Designing a Nanobody Against a ParE-like Bacterial Toxin

Our target was a ParE-like toxin domain-containing protein from bacteria, and the sequence we worked with may be one domain of a longer protein. ParE toxins belong to toxin–antitoxin systems, in which a partner antitoxin keeps the toxin in check.

The target sequence was: MISHTTEPFRKSFADLPKLIQQQAKTVYKQFIKDPYHPSLQFKRIHSTKPIYSVRINLDYRAIGILQENEIIWFWIGSHNCYEKLIQRR

The binder was a nanobody, a single antibody domain that usually reaches its target through three variable loops, CDR1, CDR2 and CDR3. Residues in both chains are numbered sequentially along the sequence shown, not by an antibody scheme.

The starting nanobody was: QVQLVESGGGLVQPGRSLRLSCAASGYTLSRSNVAWYRQAPGKQRELVASIFSDGTTLYADSVKGRFTISRDNGKNTVYLQMNSLKPEDTAVYYCNVGLIPYWGQGTQVTVSS

Folding the sequences together gives this model.
């Protein structure tokens, strides 16, 4: 699976605490090896669009668009912000 | 149903050591991302240490060099070895795994003279 990031994603990532950045990088390595690893909770979060989330840890999530064999990560942030985002679609 | 039980907390003097355990039933920890969190009264919960399924470990700067997270697959248990304990390490300690919502009991660690 080929993975890309958007500029907004990279800016948000750079603003995360250093430990969370390290966690996100480690999760990304797991995702490339096995996207369906149970700890990642990789799942579709939109009923019609190919929008997926992945768990970084208890408190942080990332969101991407999956098309064919490519994923474009466009959002990373706190679980609280994630909850508000997915409730609004 | 999956259950996690934290144990090993207690009251200790500064400079001493404790070993916390996170034992699982109904779930295999050997292939899981496992993390220790702590929360002191009046403070936000903070991530302390993580062990990933590939064996990678990550630590908060406040505990790096003093705490060691490890996994014993034979006992389906994750440990947090806490050396050179300080009063600021006083908190309730919780373990969490990727599939399971956070559980609220934890184990109390109190470092006081």

The structures and binding effects described here were all computed; none was measured in an experiment.

The site combined helical residues, including L19, Q22, Q23, T26, Q30, P38 and S39, with R55 and N57 on strands and H37, Q41, L58 and D59 in loops. It was largely polar, with greasy patches at L19, P38 and L58. In the starting model, CDR1 of the binder sat near H37, S39 and Q30. CDR2 lay along the helix carrying Q23 and T26, and CDR3 reached P38, Q41 and R55. The binder's framework contributed too: R45 formed a salt bridge with target D59, Y37 packed on L58, and L47 packed on L19 and Q23.

Each mutant below was compared with the parent sequence, meaning the best design up to that point.

We began in CDR3 with the substitution G98I, which was computed to be strongly unfavorable. In the parent sequence, G98 had no side chain to offer, but its backbone hydrogen-bonded to target Q41. The I98 mutant gave no reliable model of the complex, so we could not say which contacts survived. A likely reason is size: isoleucine is bulky and branched, and it was placed where the parent had only a hydrogen. G98 stayed.

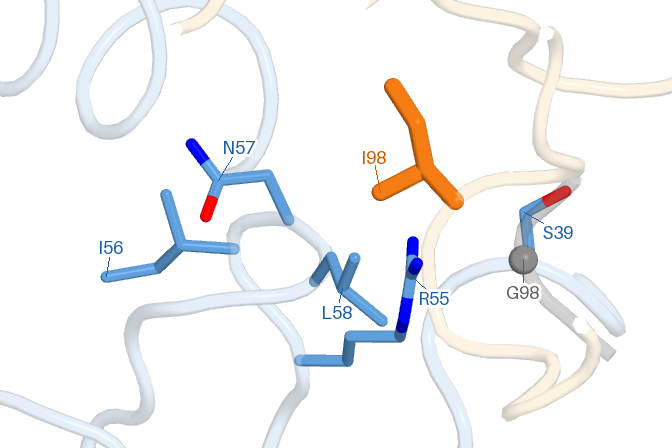
Close-up of G98I laid onto the earlier design's pose, with the old side chain in gray, the new one in orange, and target residues S39, R55, I56, N57 and L58 in blue. Here and below, any dashes link polar atoms that lie close in one sampled model; the discussion ignores those that don't recur across predictions.

The next mutant moved to the end of CDR2 with Y59L, and this was computed to be strongly unfavorable. Y59 made only marginal contact with target L19, so the interface itself gave little warning of such a large effect. The mutant could not be placed with confidence either. Leucine lacks both the aromatic ring and the hydroxyl of tyrosine, and one or both may have mattered within the nanobody itself, though the contacts cannot show that. Y59 was kept.

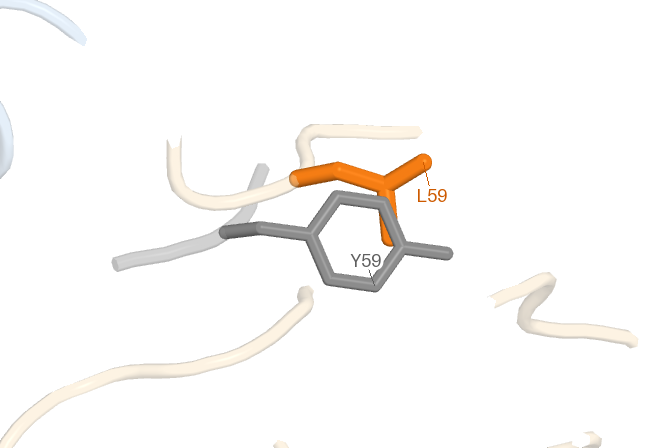
Close-up of Y59L, with no target residue close enough to be drawn.

In CDR1 we then looked at S32K, and the computed effect was again strongly unfavorable. S32 sat at the edge of the contact, just reaching target H37 and S39. Lysine is much longer and carries a positive charge, and the model of the mutant was too uncertain to show where that chain would go. We inferred that a small, neutral residue suited this spot better. The parent sequence was unchanged.

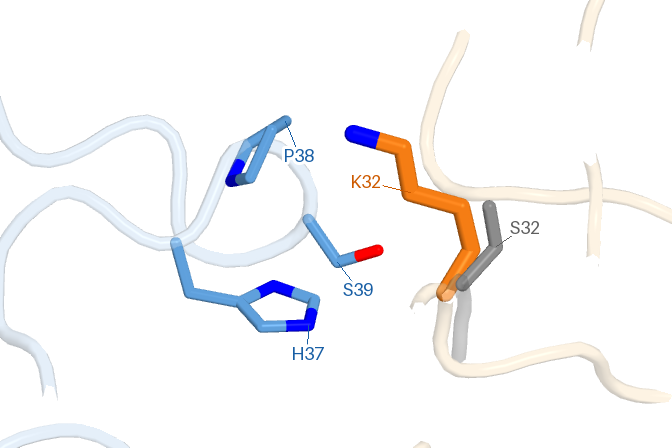
Close-up of S32K laid onto the earlier design's pose, with target residues H37, P38 and S39.

One residue along, N33L was computed to be strongly unfavorable. N33 had been a busy residue: it hydrogen-bonded to target Q30, its backbone hydrogen-bonded to S39, and it packed against S39 as well. Leucine is similar in size to asparagine, but its side chain cannot hydrogen-bond. With polar Q30 and S39 as neighbors, that loss probably counted, although the mutant had no dependable pose to confirm it. N33 remained in place.

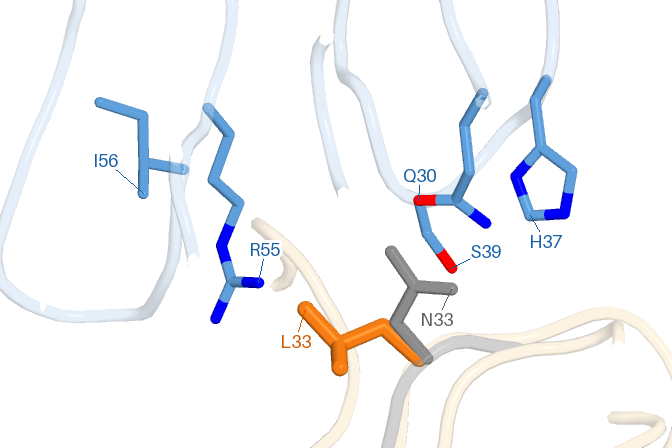
Close-up of N33L laid onto the earlier design's pose, with target residues Q30, H37, S39, R55 and I56.

Back at the CDR3 glycine, the substitution G98D was computed to be unfavorable, by a plain margin rather than a large one. An acid here might look attractive, because target R55 is close by and positively charged. The prediction did not bear that out, and no trustworthy pose emerged to show whether the two charges met. Whatever attraction existed was apparently not enough to offset the cost of a larger, charged side chain. G98 stayed once more.

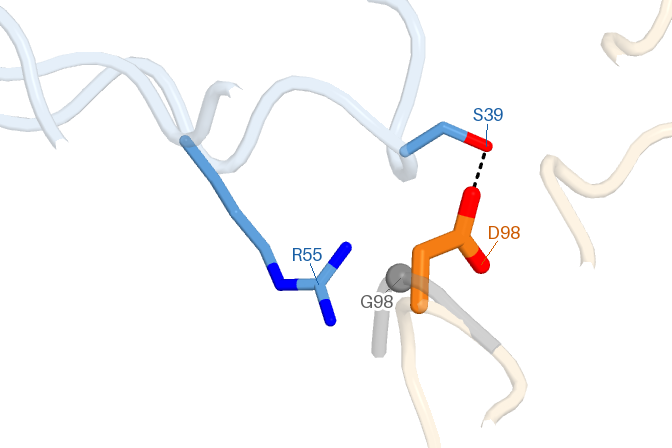
Close-up of G98D, with target residues S39 and R55.

With Y59F we returned to the tyrosine in CDR2, and the mutant was computed to be strongly unfavorable. This was a much gentler change than leucine, since phenylalanine keeps the ring and removes only the hydroxyl. The parent's Y59 had just a slight contact with target L19, and the mutant's pose was not reliable. The result hints that the hydroxyl was useful, but the listed contacts do not explain how. Y59 was retained.

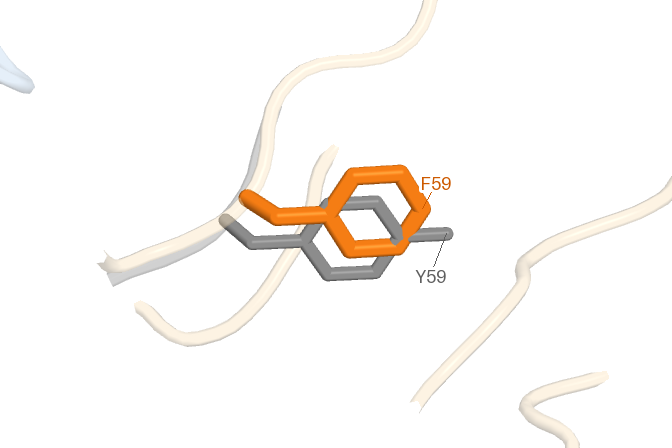
Close-up of Y59F, with no target residue close enough to be drawn.

The middle of CDR2 came next, with F52H, which was computed to be strongly unfavorable. F52 packed against target Q23 and T26, laying a greasy aromatic ring on the helix. Histidine is also aromatic, but it is smaller and more polar, so it was probably a weaker packing partner. The model could not settle on a position for the mutant, so its actual contacts are unknown. F52 was kept.

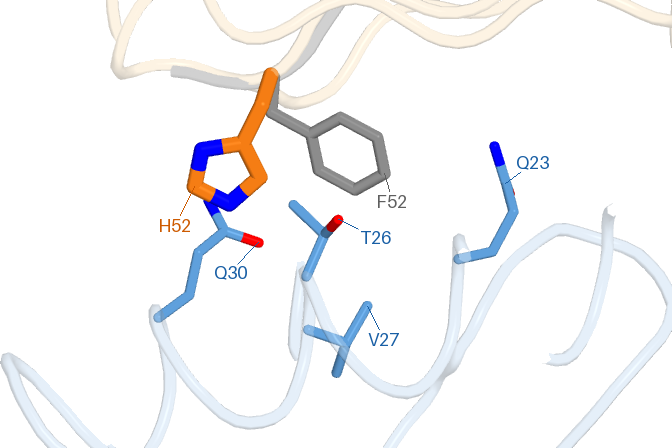
Close-up of F52H laid onto the earlier design's pose, with target residues Q23, T26, V27 and Q30.

In CDR3, N96F was computed to be strongly unfavorable. N96 did two jobs in the parent sequence, hydrogen-bonding to target R55 and packing on L58. Phenylalanine might have offered more surface to L58, but its side chain has no hydrogen bond to give R55. That loss, together with the extra bulk, is a reasonable explanation, though no confident model was available to test it. The asparagine stayed.

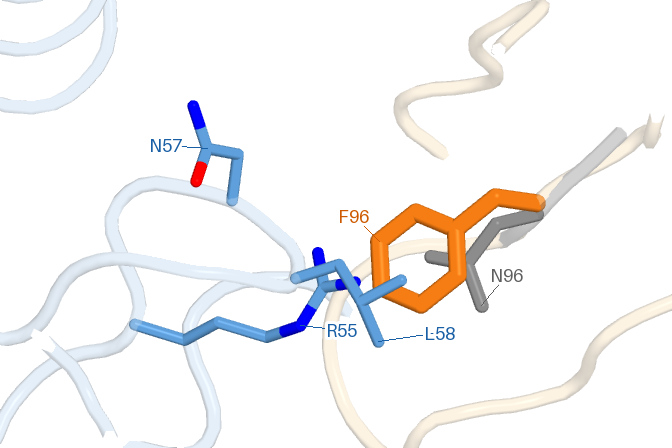
Close-up of N96F laid onto the earlier design's pose, with target residues R55, N57 and L58.

We then revisited the CDR2 phenylalanine with F52W, and the substitution was computed to be strongly unfavorable. Tryptophan is aromatic and greasy, so the character that packed on target Q23 and T26 was largely preserved. What changed most was size, and the larger ring system may simply not have fitted against the helix. The pose was again too uncertain to check. F52 remained in the parent sequence.

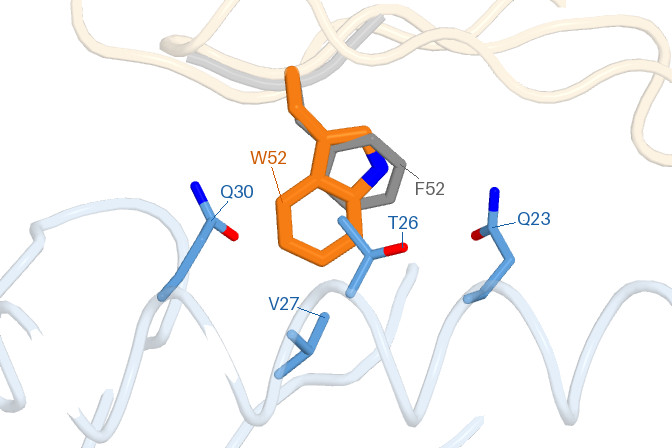
Close-up of F52W laid onto the earlier design's pose, with target residues Q23, T26, V27 and Q30.

A third look at the CDR3 glycine brought G98A, which was computed to be favorable. This time the complex was modelled clearly. The backbone hydrogen bond to target Q41 was still there, and the new methyl group packed against S39 and R55, where glycine had offered nothing. The likely reason is that alanine was small enough to fill a little space without disturbing the loop. A98 was carried forward, so the parent sequence now differed from the start at this one position.

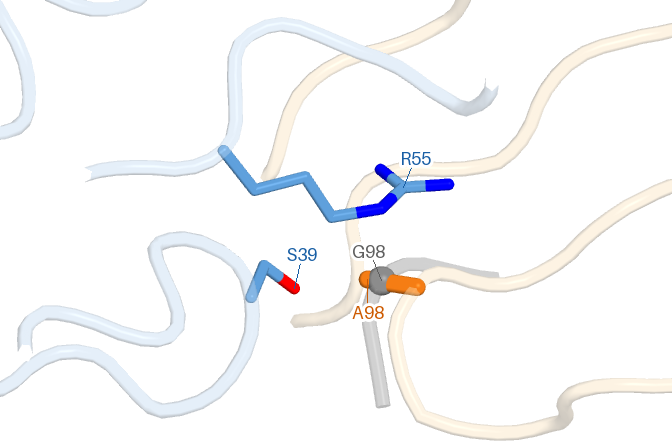
Close-up of G98A, with target residues S39 and R55.

On that new parent sequence, the CDR2 substitution S50W was computed to be strongly unfavorable. S50 was a small residue with one clear role, a hydrogen bond to target Q23. Tryptophan is among the largest replacements possible, and it probably crowded a position where serine had fitted closely. The mutant had no well-defined pose, so the fate of the Q23 bond could not be read. S50 was kept.

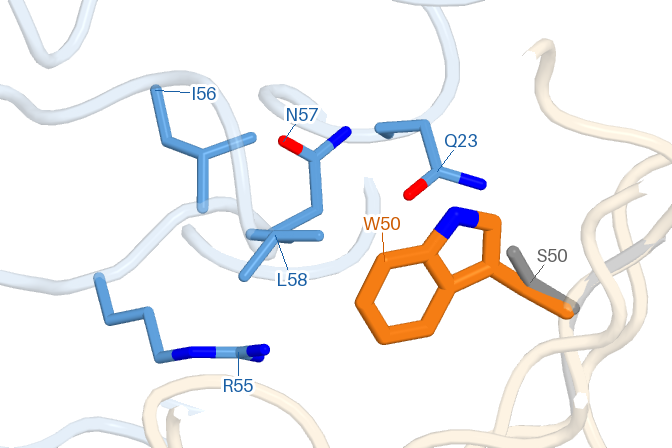
Close-up of S50W laid onto the earlier design's pose, with target residues Q23, R55, I56, N57 and L58.

The newly placed alanine was then exchanged in A98T, and this was computed to be strongly unfavorable. On paper the mutant looked richer. T98 packed on target S39, Q41 and R55, and its backbone hydrogen-bonded to both Q41 and R55. Elsewhere, binder S53 lost its packing on H37. That single loss hardly accounts for so large an effect, so the contact list does not explain the result. Threonine's extra bulk may have imposed a strain that contacts do not reveal. A98 stayed.

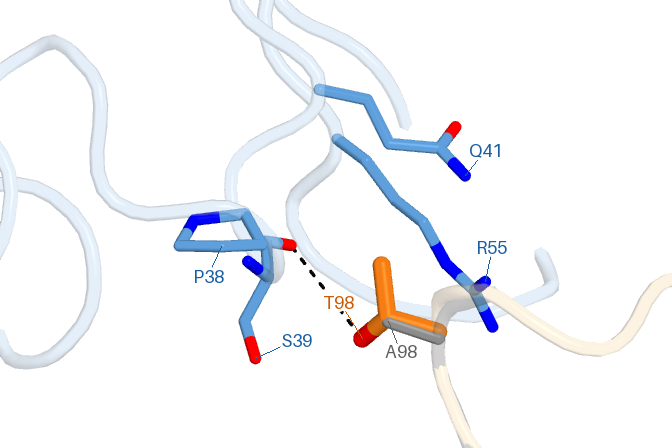
Close-up of A98T, with target residues P38, S39, Q41 and R55.

Its neighbor in CDR3 was the next to change, with L99A, and the mutant was computed to be favorable. L99 had packed on target P38 and Q41; A99 kept P38 and gave up Q41. Away from the mutation, binder R45 gained packing on L58, while S53 lost its packing on H37. This was a mixed exchange that does not clearly explain the gain. We could infer only that leucine's bulk was not needed here. A99 was carried forward, giving a parent sequence with both A98 and A99.

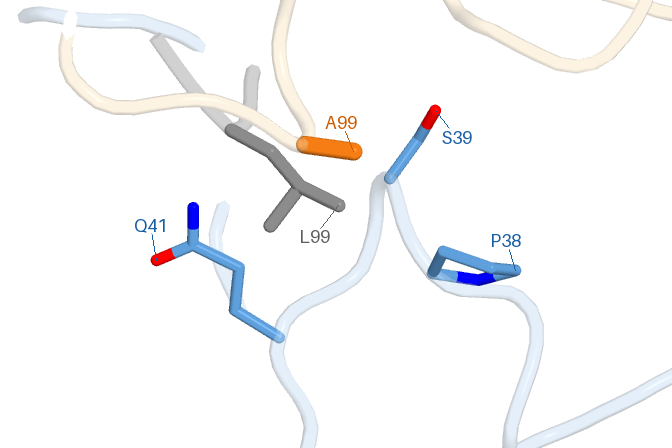
Close-up of L99A, with target residues P38, S39 and Q41.

Toward the end of CDR2, T56R was computed to be strongly unfavorable. T56 packed its compact side chain on target T26. Arginine is long and positively charged, and target K29, also positive, lies nearby, so repulsion between like charges may have contributed. The mutant's position was not predicted reliably, which leaves that as a suggestion. T56 was kept.

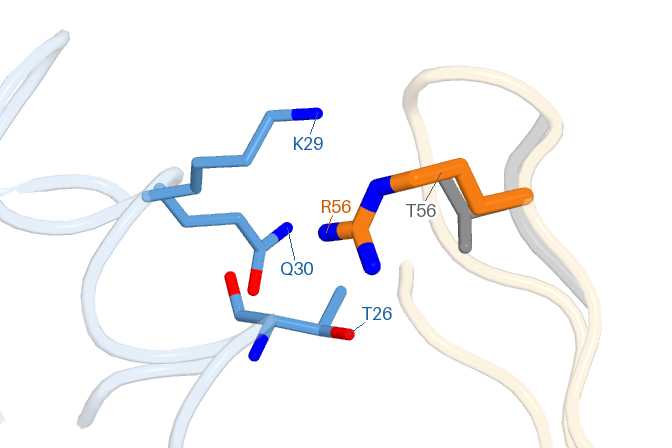
Close-up of T56R laid onto the earlier design's pose, with target residues T26, K29 and Q30.

The CDR2 phenylalanine was tested again with F52Q, which was computed to be strongly unfavorable. Glutamine could in principle hydrogen-bond with a polar helix, but it has no ring and is far less greasy than the phenylalanine that packed on target Q23 and T26. Losing that greasy surface is the simplest explanation, though once more there was no firm pose to examine. F52 stayed.

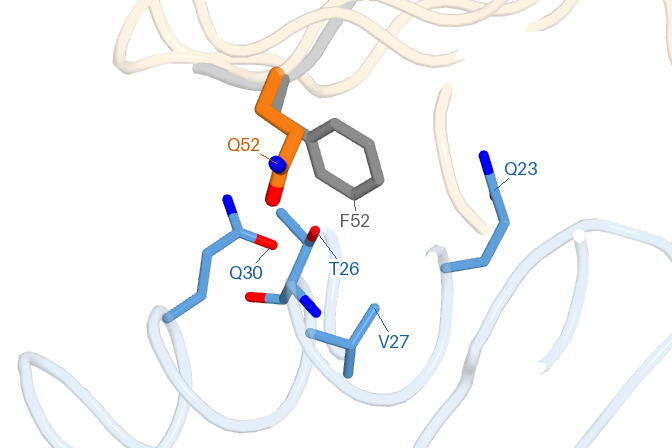
Close-up of F52Q laid onto the earlier design's pose, with target residues Q23, T26, V27 and Q30.

Also in CDR2, L58H was computed to be strongly unfavorable, even though its model showed added contacts. The parent's L58 packed on target Q22 and Q23. H58 kept both, then added packing and a hydrogen bond to T26. Binder F52 gained V27, and binder D54 formed a salt bridge with K29, while A99 lost P38. Contacts alone would not have predicted this outcome. Perhaps swapping a greasy side chain for a more polar one carried a cost that they do not show. L58 was retained.

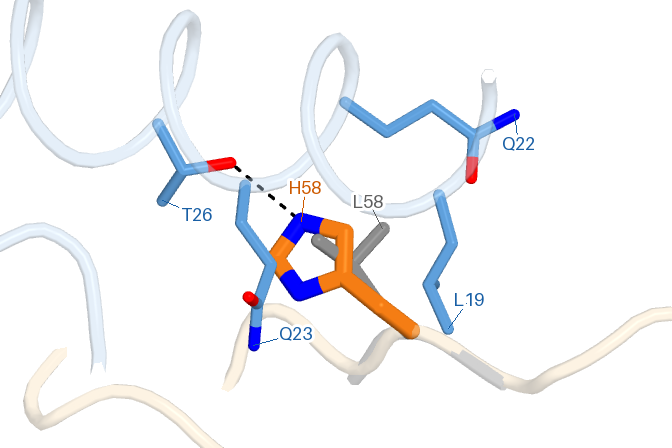
Close-up of L58H, with target residues L19, Q22, Q23 and T26.

With N96M we came back to the CDR3 asparagine, and the substitution was computed to be strongly unfavorable. Methionine is flexible and greasy, so it could plausibly have packed on target L58, but it could not replace the side-chain hydrogen bond to R55. The same reasoning fitted phenylalanine at this position. The mutant's pose was not dependable, so this remains an inference. N96 stayed.

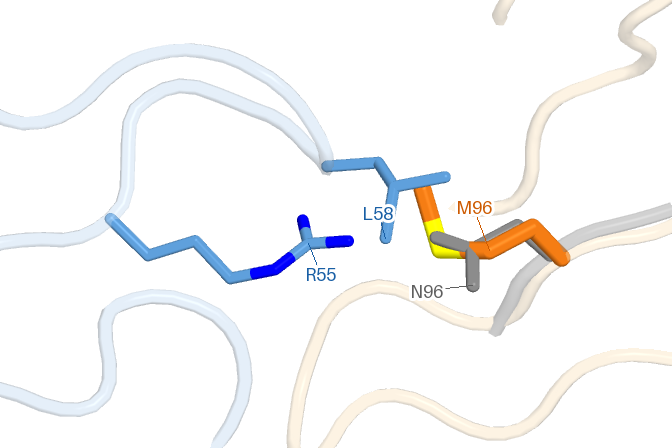
Close-up of N96M laid onto the earlier design's pose, with target residues R55 and L58.

The overall best design was therefore the parent sequence carrying G98A and L99A, and it was computed to be strongly favorable relative to the start.

The final sequence was: QVQLVESGGGLVQPGRSLRLSCAASGYTLSRSNVAWYRQAPGKQRELVASIFSDGTTLYADSVKGRFTISRDNGKNTVYLQMNSLKPEDTAVYYCNVAAIPYWGQGTQVTVSS

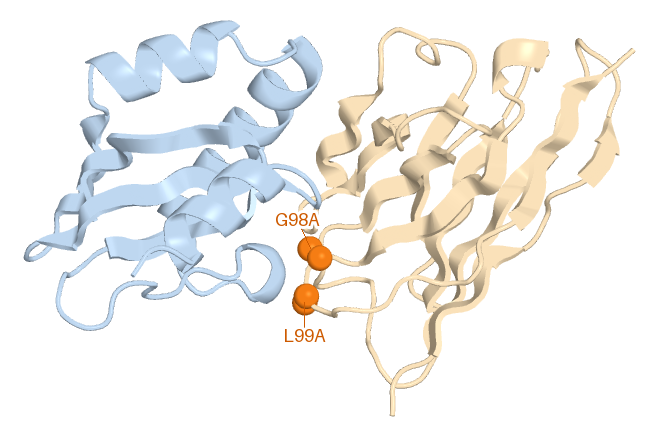
The whole final complex, with the target in pale blue, the binder in pale orange, and the side chains that differ from the start shown as orange spheres.

So what does this target want from a binder? In CDR3, the predictions favored a very small residue at 98. Alanine improved on glycine, while aspartate, threonine and isoleucine were all unfavorable, so bulk is best avoided there, as is an acid aimed at R55. At 99, alanine was favored over leucine, although the contacts leave the reason open. At 96, they favored asparagine, which can hydrogen-bond to R55, over the greasy phenylalanine and methionine.

In CDR2, position 52 favored phenylalanine against Q23 and T26; a larger ring, a more polar ring and a ringless polar chain all did poorly. Leucine was preferred to histidine at 58, small serine to tryptophan at 50, and compact threonine to arginine at 56. Tyrosine at 59 is worth keeping, even though its slight contact with the target does not explain why. In CDR1, the predictions favored small, neutral serine over lysine at 32, and asparagine, with its hydrogen bond to Q30, over leucine at 33.

Other binder residues were never varied, so their importance is suggested only by the modelled contacts: R45 with its salt bridge to D59, Y37 on L58, L47 on L19 and Q23, and S53 with hydrogen bonds to Q30 and H37. The broader lesson is one of restraint. The favorable changes were both to alanine, and extra contacts did not guarantee a better prediction, as A98T and L58H showed.